The target was ATP synthase subunit delta from Betaproteobacteria.

Target sequence: MAELTTVARPYGEAVFRAAVEAGSVAAFGDALFVLGATADDPQAAALLGNPKVTVTEKVAVLSAPAGALAMPVANLLTMLIESGKASLLPFIAEHFAKLQREHEGVVKATITSAMVLSDADKVGLVEALGRKYGKRVEAVVVVDAELIGGARVQIGDDVIHASVRDTLDQMKQALTA

Starting minibinder sequence: DILELAISITRNILDRFEDAFEEAEEDGNGGGDFLERIENAIPLLEKILRKFERREDDDSDDD

Co-folded model of the target and the binder:
């Protein structure tokens, strides 16, 4: 048991590095959480120990509760099943969650908008980004009149396009009242 | 078969998550990262189960 925690640590660290590079730490953590619970299921454990079941079938069954997996997570699952180490998944997930908690901090977002954003719009976007990414977000707004079609948010490696119509409606209301 | 096993495992995980979440609510201790992950996972597991069970059957989803 203590040996399993120690053995799982390098796998958790490797997949965490992949999550950081992909900019998807929360999504990786959620997937690993479900995979860890799946590996503890008695029926899943029996499947993993059955030599007549192919690696492909084992992967399909264990990944099913988590839905679509990011490629580094799917590769990790496959490798663990191939090497007979899927029982590490709960410990890998726990270590990943620890690394995720330690990694949480202020993340900077650049909001590029075709129009000036009100303070309320900026606060709303920051709050929505914080909920989506599980981090405290500090935003810098850049107005770019050449931008067609609303706003663009860059946060880490992610780029998000926001609807322009709600922003324009707010501007029109302010100007015509 | 493989599909039936995937369904059974997914249902077991959903049941365990629902039980853990319900116990935490009774204790008034509904915060924390672990319980937040459970709360987010339950609706997804339910959706996955509904996709599997549409193929069949006289299984009904109830408590």
């Amino acid at each position: 048991m203590a040996e399993l925690t120690t053995v799982a640590r390098p796998y958790g660290e490797a997949v965490f590095r992949a999550a950081v590079e992909a900019g998807s730490v929360a999504a990786f953590g959620d997937a690993l959480f479900v995979l860890g619970a799946t590996a503890d299921d008695p029926q899943a454990a029996a499947l993993l120990g059955n030599p007549k079941v192919t690696v492909t079938e084992k992967v399909a069954v264990l990944s099913a509760p988590a839905g679509a997996l990011a490629m580094p997570v799917a590769n990790l699952l496959t490798m663990l099943i191939e090497s007979g180490k899927a029982s590490l998944l709960p410990f890998i997930a726990e270590h990943f969650a620890k690394l995720q908690r330690e990694h949480e901090g202020v993340v900077k977002a650049t909001i590029t908008s075709a129009m000036v954003l009100s303070d309320a719009d900026k606060v709303g976007l920051v709050e929505a980004l914080g909920r989506k990414y599980g981090k405290r977000v500090e935003a810098v707004v850049v107005v770019d009149a050449e931008l067609i079609g609303g706003a663009r948010v860059q946060i880490g490696d992610d780029v998000i396009h926001a609807s322009v119509r709600d922003t324009l409606d707010q501007m029109k209301q302010a100007l015509t009242a | 078969d493989i599909l039936e096993l995937a369904i059974s495992i997914t249902r077991n995980i959903l049941d365990r998550f629902e039980d853990a979440f319900e116990e935490a609510e009774e204790d008034g201790n509904g915060g924390g990262d672990f319980l937040e992950r459970i709360e987010n996972a339950i609706p997804l597991l339910e959706k996955i189960l509904r996709k599997f069970e549409r193929r069949e059957d006289d299984d009904s989803d109830d408590d």

All structures and binding effects described here were predicted by computation, and none was measured in an experiment.

Round 1 made the substitution L5I in the binder's first helix, and predicted binding was unchanged. Leucine had rested against the target's Q43, L47 and V61, while isoleucine only grazed L47 and V61. That looser fit apparently cost little, and the starting design remained the parent, the best design so far.

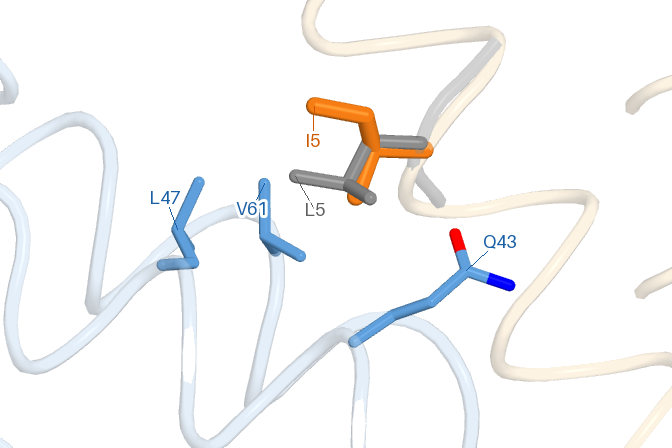
Binder substitution L5I beside target Q43, L47 and V61, with the old side chain gray, the new one orange and target residues blue. These views use one predicted model apiece and draw its polar contacts as dashes; only those that persist from model to model count as bonds in the text.

Round 2 tried I13K, and computed binding went down sharply. In the parent, I13 sat against the target's A37, T38 and P65, a largely nonpolar patch. The lysine variant could not be placed reliably on the target. A likely reason is that a charge here would lose contact with water without finding an opposite charge in return.

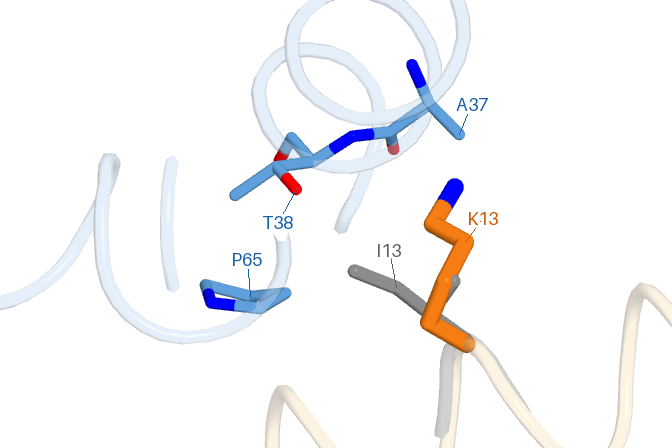
I13K laid onto the parent's pose, near target A37, T38 and P65.

Round 3 combined R37F, L44I and L45V in the binder's second helix and ranked far lower. R37 had formed a salt bridge with the target's D30, hydrogen-bonded to Q100 and the G29 backbone, and lain along G29 and F33. Binder L45 had met target P65, while L44 had no lasting contact. Phenylalanine cannot supply arginine's polar bonds, but with no dependable model of the complex, the loss could not be assigned to one substitution.

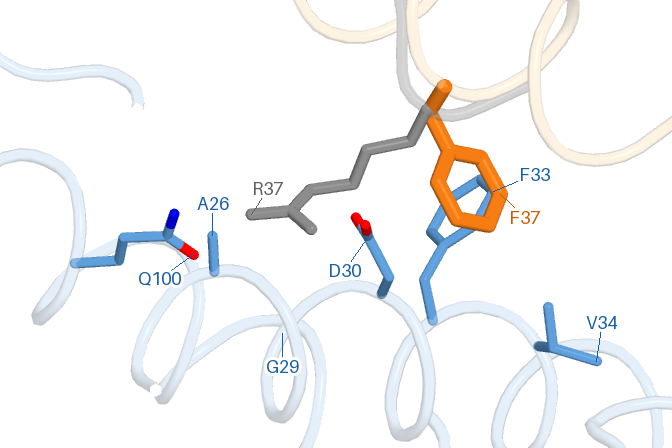
R37F laid onto the parent's pose, near target G29, D30, F33 and Q100.

In round 4, I9M with R37N greatly reduced predicted binding. Binder I9 had nestled among the target's D41, Q43 and A44. Methionine is more flexible than isoleucine, and asparagine lacks both the reach and the charge that R37 brought to target D30. Either could have mattered, and the variant's placement was uncertain.

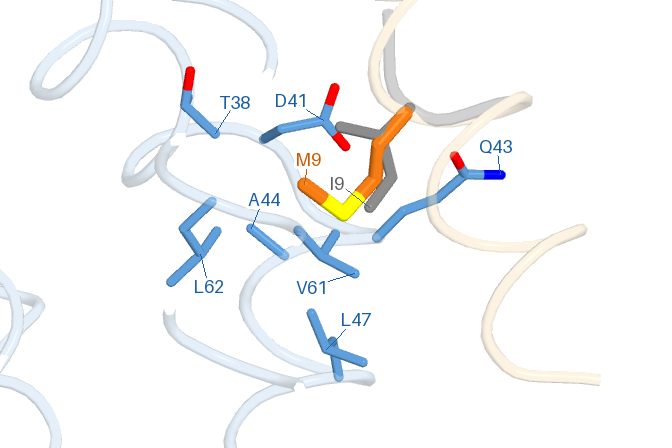
I9M among target D41, Q43, A44 and their neighbors.

Round 5 paired R37V with F52L and ranked lower. Valine could not reproduce the polar bonds of R37, and leucine shrank the side chain that had covered the target's A64. No reliable arrangement emerged to show which mattered more.

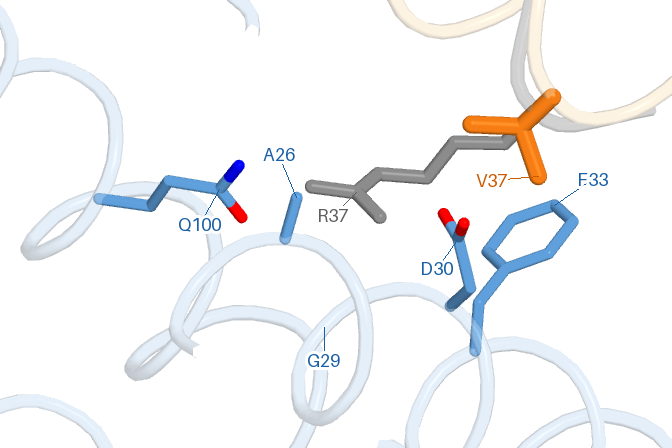
R37V laid onto the parent's pose, near target D30, F33 and Q100.

Round 6 introduced R16V, R37S and I38M, and computed binding went down. Binder R16 had donated a hydrogen bond to the backbone of target A37, which a valine side chain cannot do. Binder R37 and I38 had both touched target F33. Losing the arginines' polar anchors was a plausible cause, although the new complex was too uncertain to confirm it.

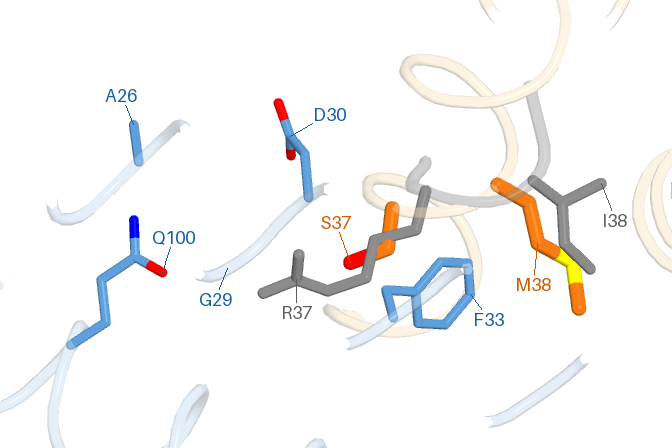
R37S and I38M near target D30, F33 and Q100.

Round 7 tested A6Q alone, and predicted binding improved. Alanine had only brushed the target's V61 and A64. Glutamine lay against both and reached the backbone of target A60 with a hydrogen bond. Its length and amide tip seemed to outweigh contacts lost elsewhere, those of binder L5 with target Q43 and L47 and of binder I48 with target P65. This design became the parent.

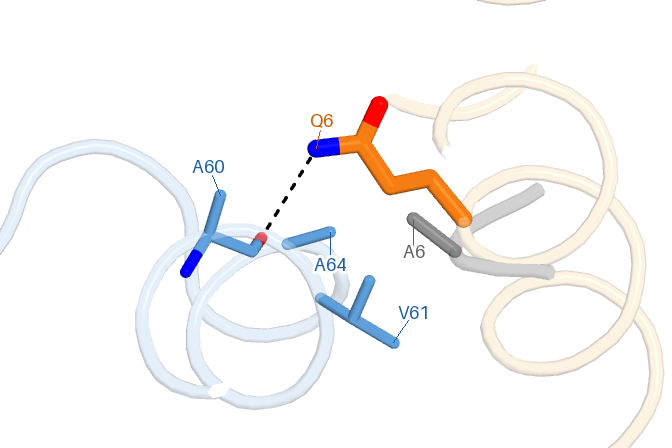
A6Q beside target A60, V61 and A64, with the old binder laid onto the new pose.

In round 8, L5M, E36L and L45W together ranked far lower. Binder L5 had touched target V61, and binder L45 had touched target P65. Replacing E36 removed a negative charge near the target's E138, which in principle should ease repulsion. The bulky tryptophan may have crowded P65, but without a trustworthy model that remained a guess.

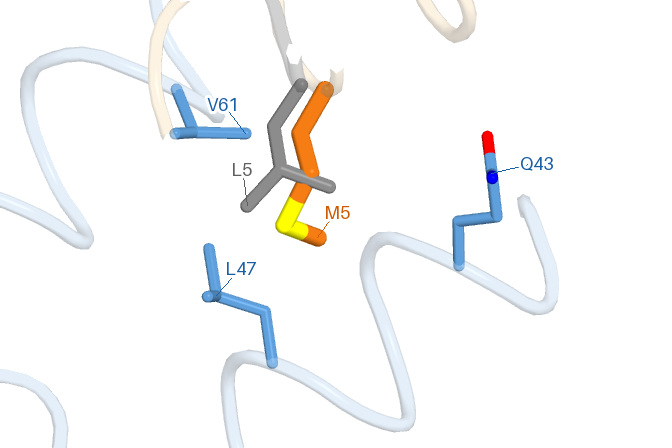
L5M beside target Q43, L47 and V61.

Round 9 brought I2H, S8L and F34I, which were predicted to weaken binding greatly. In the parent, I2 lay against target E57 and V61, S8 hydrogen-bonded to target Q43, and F34 met target F33. The substitutions made a nonpolar side chain more polar, removed a hydroxyl and took away an aromatic ring. The variant found no convincing position, so their effects could not be separated.

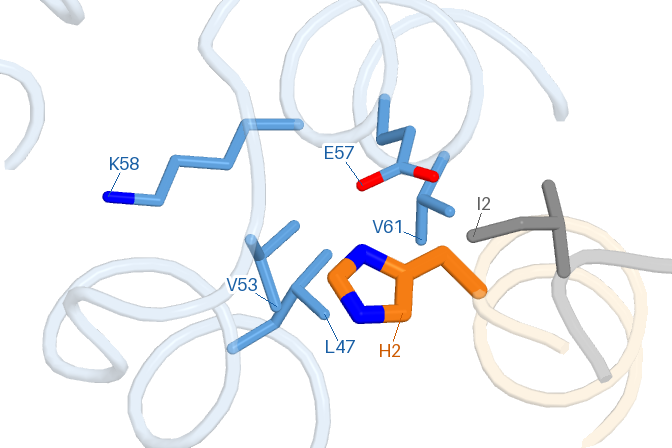
I2H laid onto the parent's pose, near target E57, V61 and their neighbors.

With Q6N and L35F in round 10, predicted binding was reduced. Asparagine, one carbon shorter than glutamine, still touched target A64 but lost V61 and the hydrogen bond to the A60 backbone. Binder position 35 stayed off the target. Elsewhere, binder I2 and T10 lost target E57 and P65, while binder L5 and D33 gained target Q43 and R101. The pattern suggested that the amide at position 6 needed glutamine's reach, though L35F may have contributed.

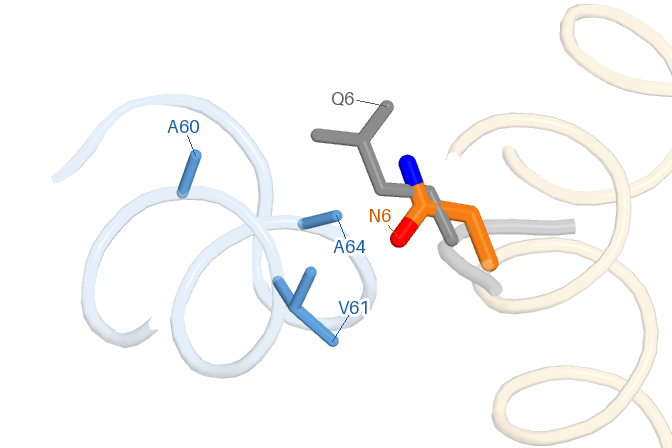
Q6N beside target A60, V61 and A64.

Round 11 combined I13V and R37F, and computed binding went down steeply. Valine trimmed the side chain that faced target A37 and P65, and phenylalanine again removed the means to bond with target D30, Q100 and G29. No dependable complex resulted. R37F had now appeared in two much lower-ranked variants, which made it the likelier cause.

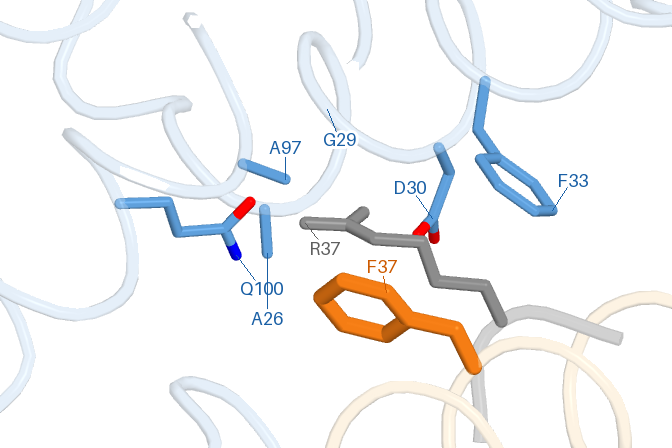
R37F near target G29, D30, F33 and Q100.

Round 12 made G32T and F52M, and the design ranked higher. Methionine kept the contact that phenylalanine had made with target A64. Threonine, in the binder's loop, just reached target K108 and V140, where glycine had made no steady contact. Binder L5 regained target Q43 and L47, while binder I2 lost target V61. A stiffer loop or a more adaptable side chain at 52 might have helped, and both substitutions passed into the new parent.

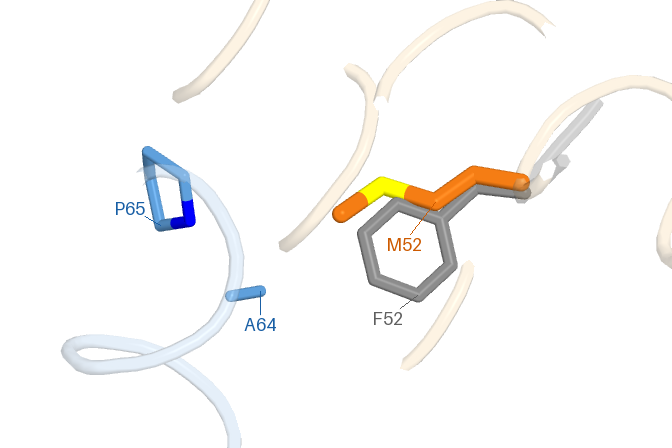
F52M beside target A64 and P65.

In round 13, I2L, L44I and L45I left predicted binding essentially unchanged. Binder position 2 traded contact with target E57 for V61, and position 44 still had no stable partner. At 45, isoleucine only skimmed target V34 and P65, where leucine had rested on P65. These swaps between isomers were either tolerated or offset one another, and the parent was kept.

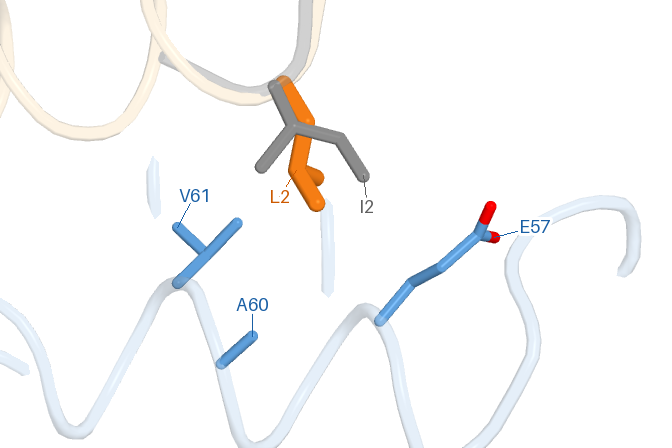
I2L beside target E57, A60 and V61.

Round 14 joined D1S, I2L and L35Y, which were predicted to strengthen binding. This time leucine touched both target E57 and V61, where isoleucine had touched only E57. Binder positions 1 and 35 had no steady contact before or after. Binder N29 lost target V140, and binder E36 was no longer close to the like charge of target E138. Broader contact and less repulsion could both have helped, but I2L had brought no net gain in round 13 and could not take the credit alone. All three were carried forward.

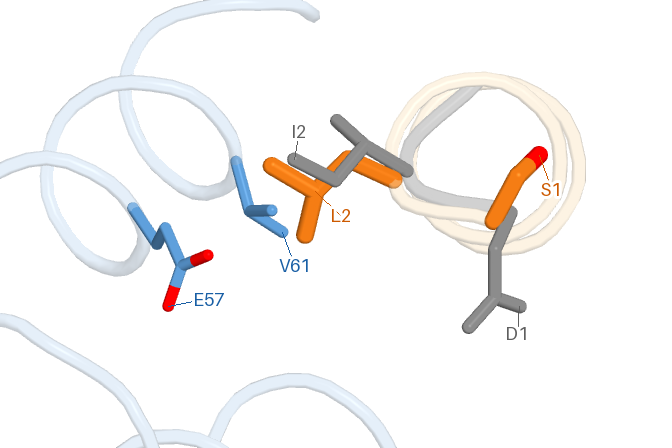
I2L and D1S near target E57 and V61.

Round 15, with L2I, R37Q and L45Q, ranked far lower. Isoleucine at binder position 2 kept target E57 but lost V61. Glutamine at 37 still lay against target F33, but the salt bridge to D30 and the hydrogen bond to Q100 were gone. At 45, glutamine exchanged a nonpolar contact with target P65 for a hydrogen bond to its backbone. That new bond apparently could not make up for the losses.

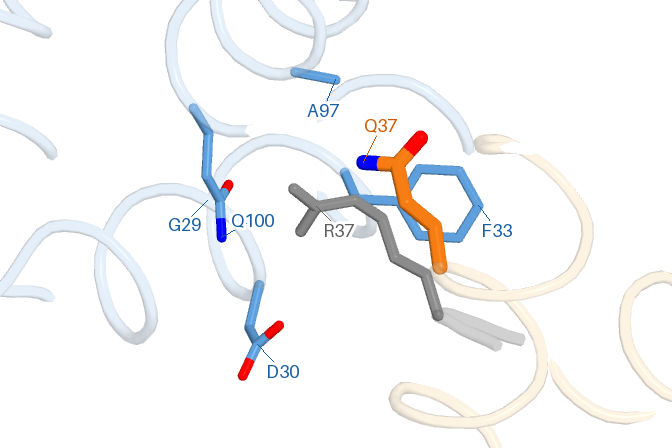
R37Q near target D30, F33 and Q100.

In round 16, Q6F, F34Q and R37Q sharply reduced predicted binding. A ring at binder position 6 could not hydrogen-bond to target A60, position 34 lost its aromatic face toward target F33, and position 37 lost the charge that paired with target D30. Any of these might explain why the variant had no well-defined place on the target.

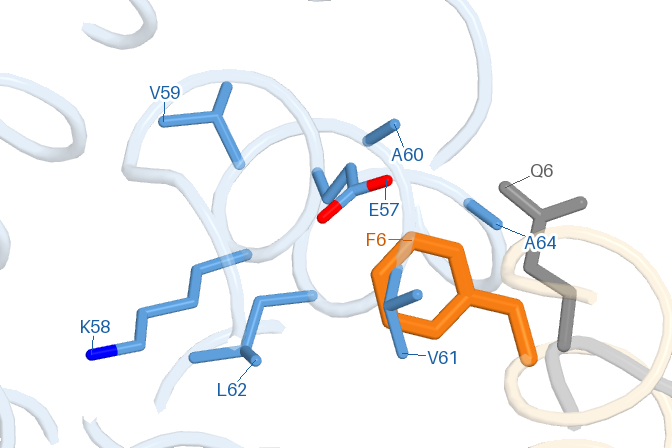
Q6F laid onto the parent's pose, near target A60, V61 and A64.

Round 17 tested L2M alone, and it ranked about level with the parent. Methionine touched the target's E57 and V61 just as leucine had, suggesting that either nonpolar chain could cover this spot. Leucine was retained.

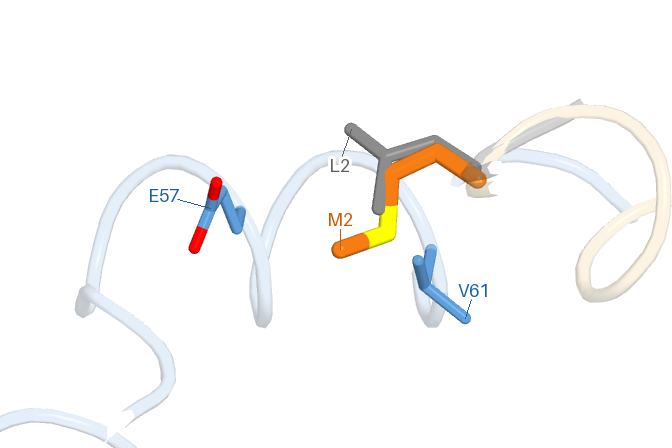
L2M beside target E57 and V61.

Round 18 introduced L5F, Q6D and S8K, and computed binding fell by a large margin. L5F put a rigid ring where leucine had fitted against target Q43, L47 and V61. Aspartate at 6 was shorter and could not donate a hydrogen bond to the target's A60 backbone, and lysine at 8 replaced the small hydroxyl partner of target Q43. The resulting complex was too doubtful to single out a cause.

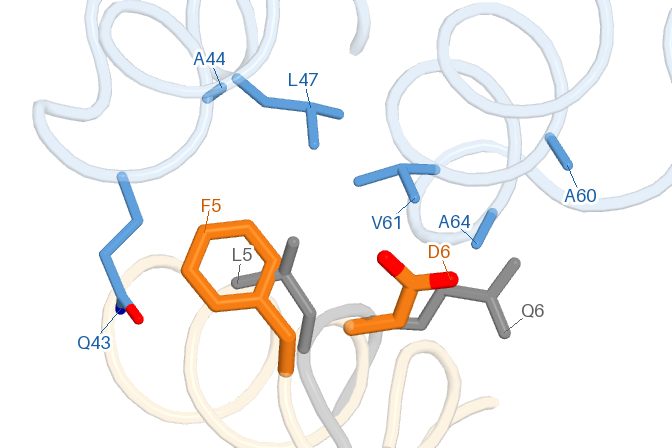
L5F and Q6D laid onto the parent's pose, near target Q43, L47, A60, V61 and A64.

Round 19 combined I13V, A24L and I48A, and predicted binding improved. Valine kept target A37 but gave up T38 and P65. Binder position 48 shifted from target A66 to P65, and position 24 stayed off the target. Binder A41 gained target F33, and binder L2 lost target E57. Binder R37 lost target Q100 and formed a salt bridge with E94, though near the like charge of R101. Smaller side chains may have let the helices settle differently, but no one substitution could be credited. The result did show that valine was acceptable at 13, adding to the suspicion of R37F in round 11. All three substitutions were kept.

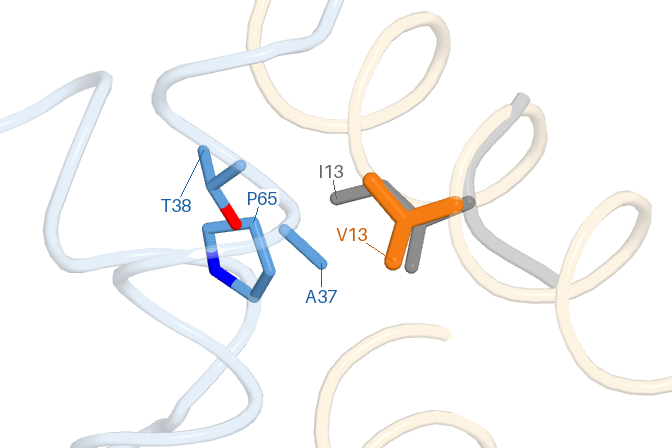
I13V beside target A37, T38 and P65.

That design was the best overall. It ranked far higher than the start, had a confidently predicted interface, and carried D1S, I2L, A6Q, I13V, A24L, G32T, L35Y, I48A and F52M.

Final sequence: SLLELQISITRNVLDRFEDAFEELEEDGNGGTDFYERIENAIPLLEKALRKMERREDDDSDDD

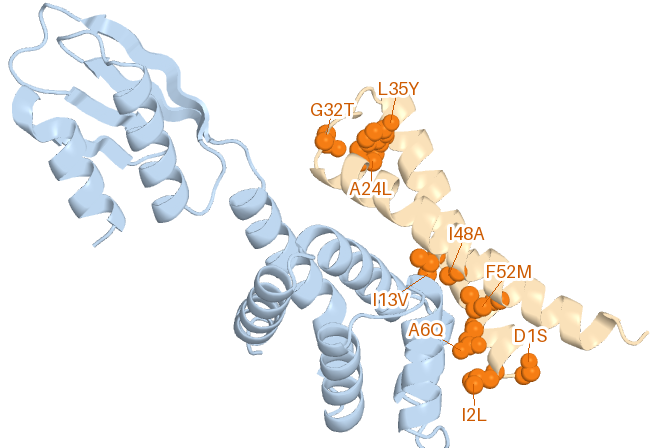
The final complex, with the target pale blue, the binder pale orange and side chains that differ from the start as orange spheres.

So what did this target want from a binder? The predictions favored a mostly nonpolar face held by well-placed polar anchors. On the first helix, that meant leucine or methionine at 2 against target V61, leucine or isoleucine at 5 near L47, and isoleucine or valine at 13 against A37. Glutamine at 6 was the clearest single gain, with the length to reach the target's A60 backbone. Binder S8, N12 and R16 kept hydrogen bonds to target Q43, D41 and the A37 backbone, with I9 and T10 filling in nearby, though none of these was tested alone.

Target F33 gathered binder F17, F34, R37, I38 and A41 around it, while the target's A64 to A66 stretch took the nonpolar L44, L45, A48 and M52. The predictions favored keeping arginine at binder position 37, where it could pair with target D30 or E94, and binder D33 ended up paired with target R101. Every variant that replaced R37 ranked lower, although each carried other substitutions too. The predictions argued most directly against lysine at binder position 13 and, less certainly, against shortening or removing the amide at 6, or putting a bulky or polar side chain at 45.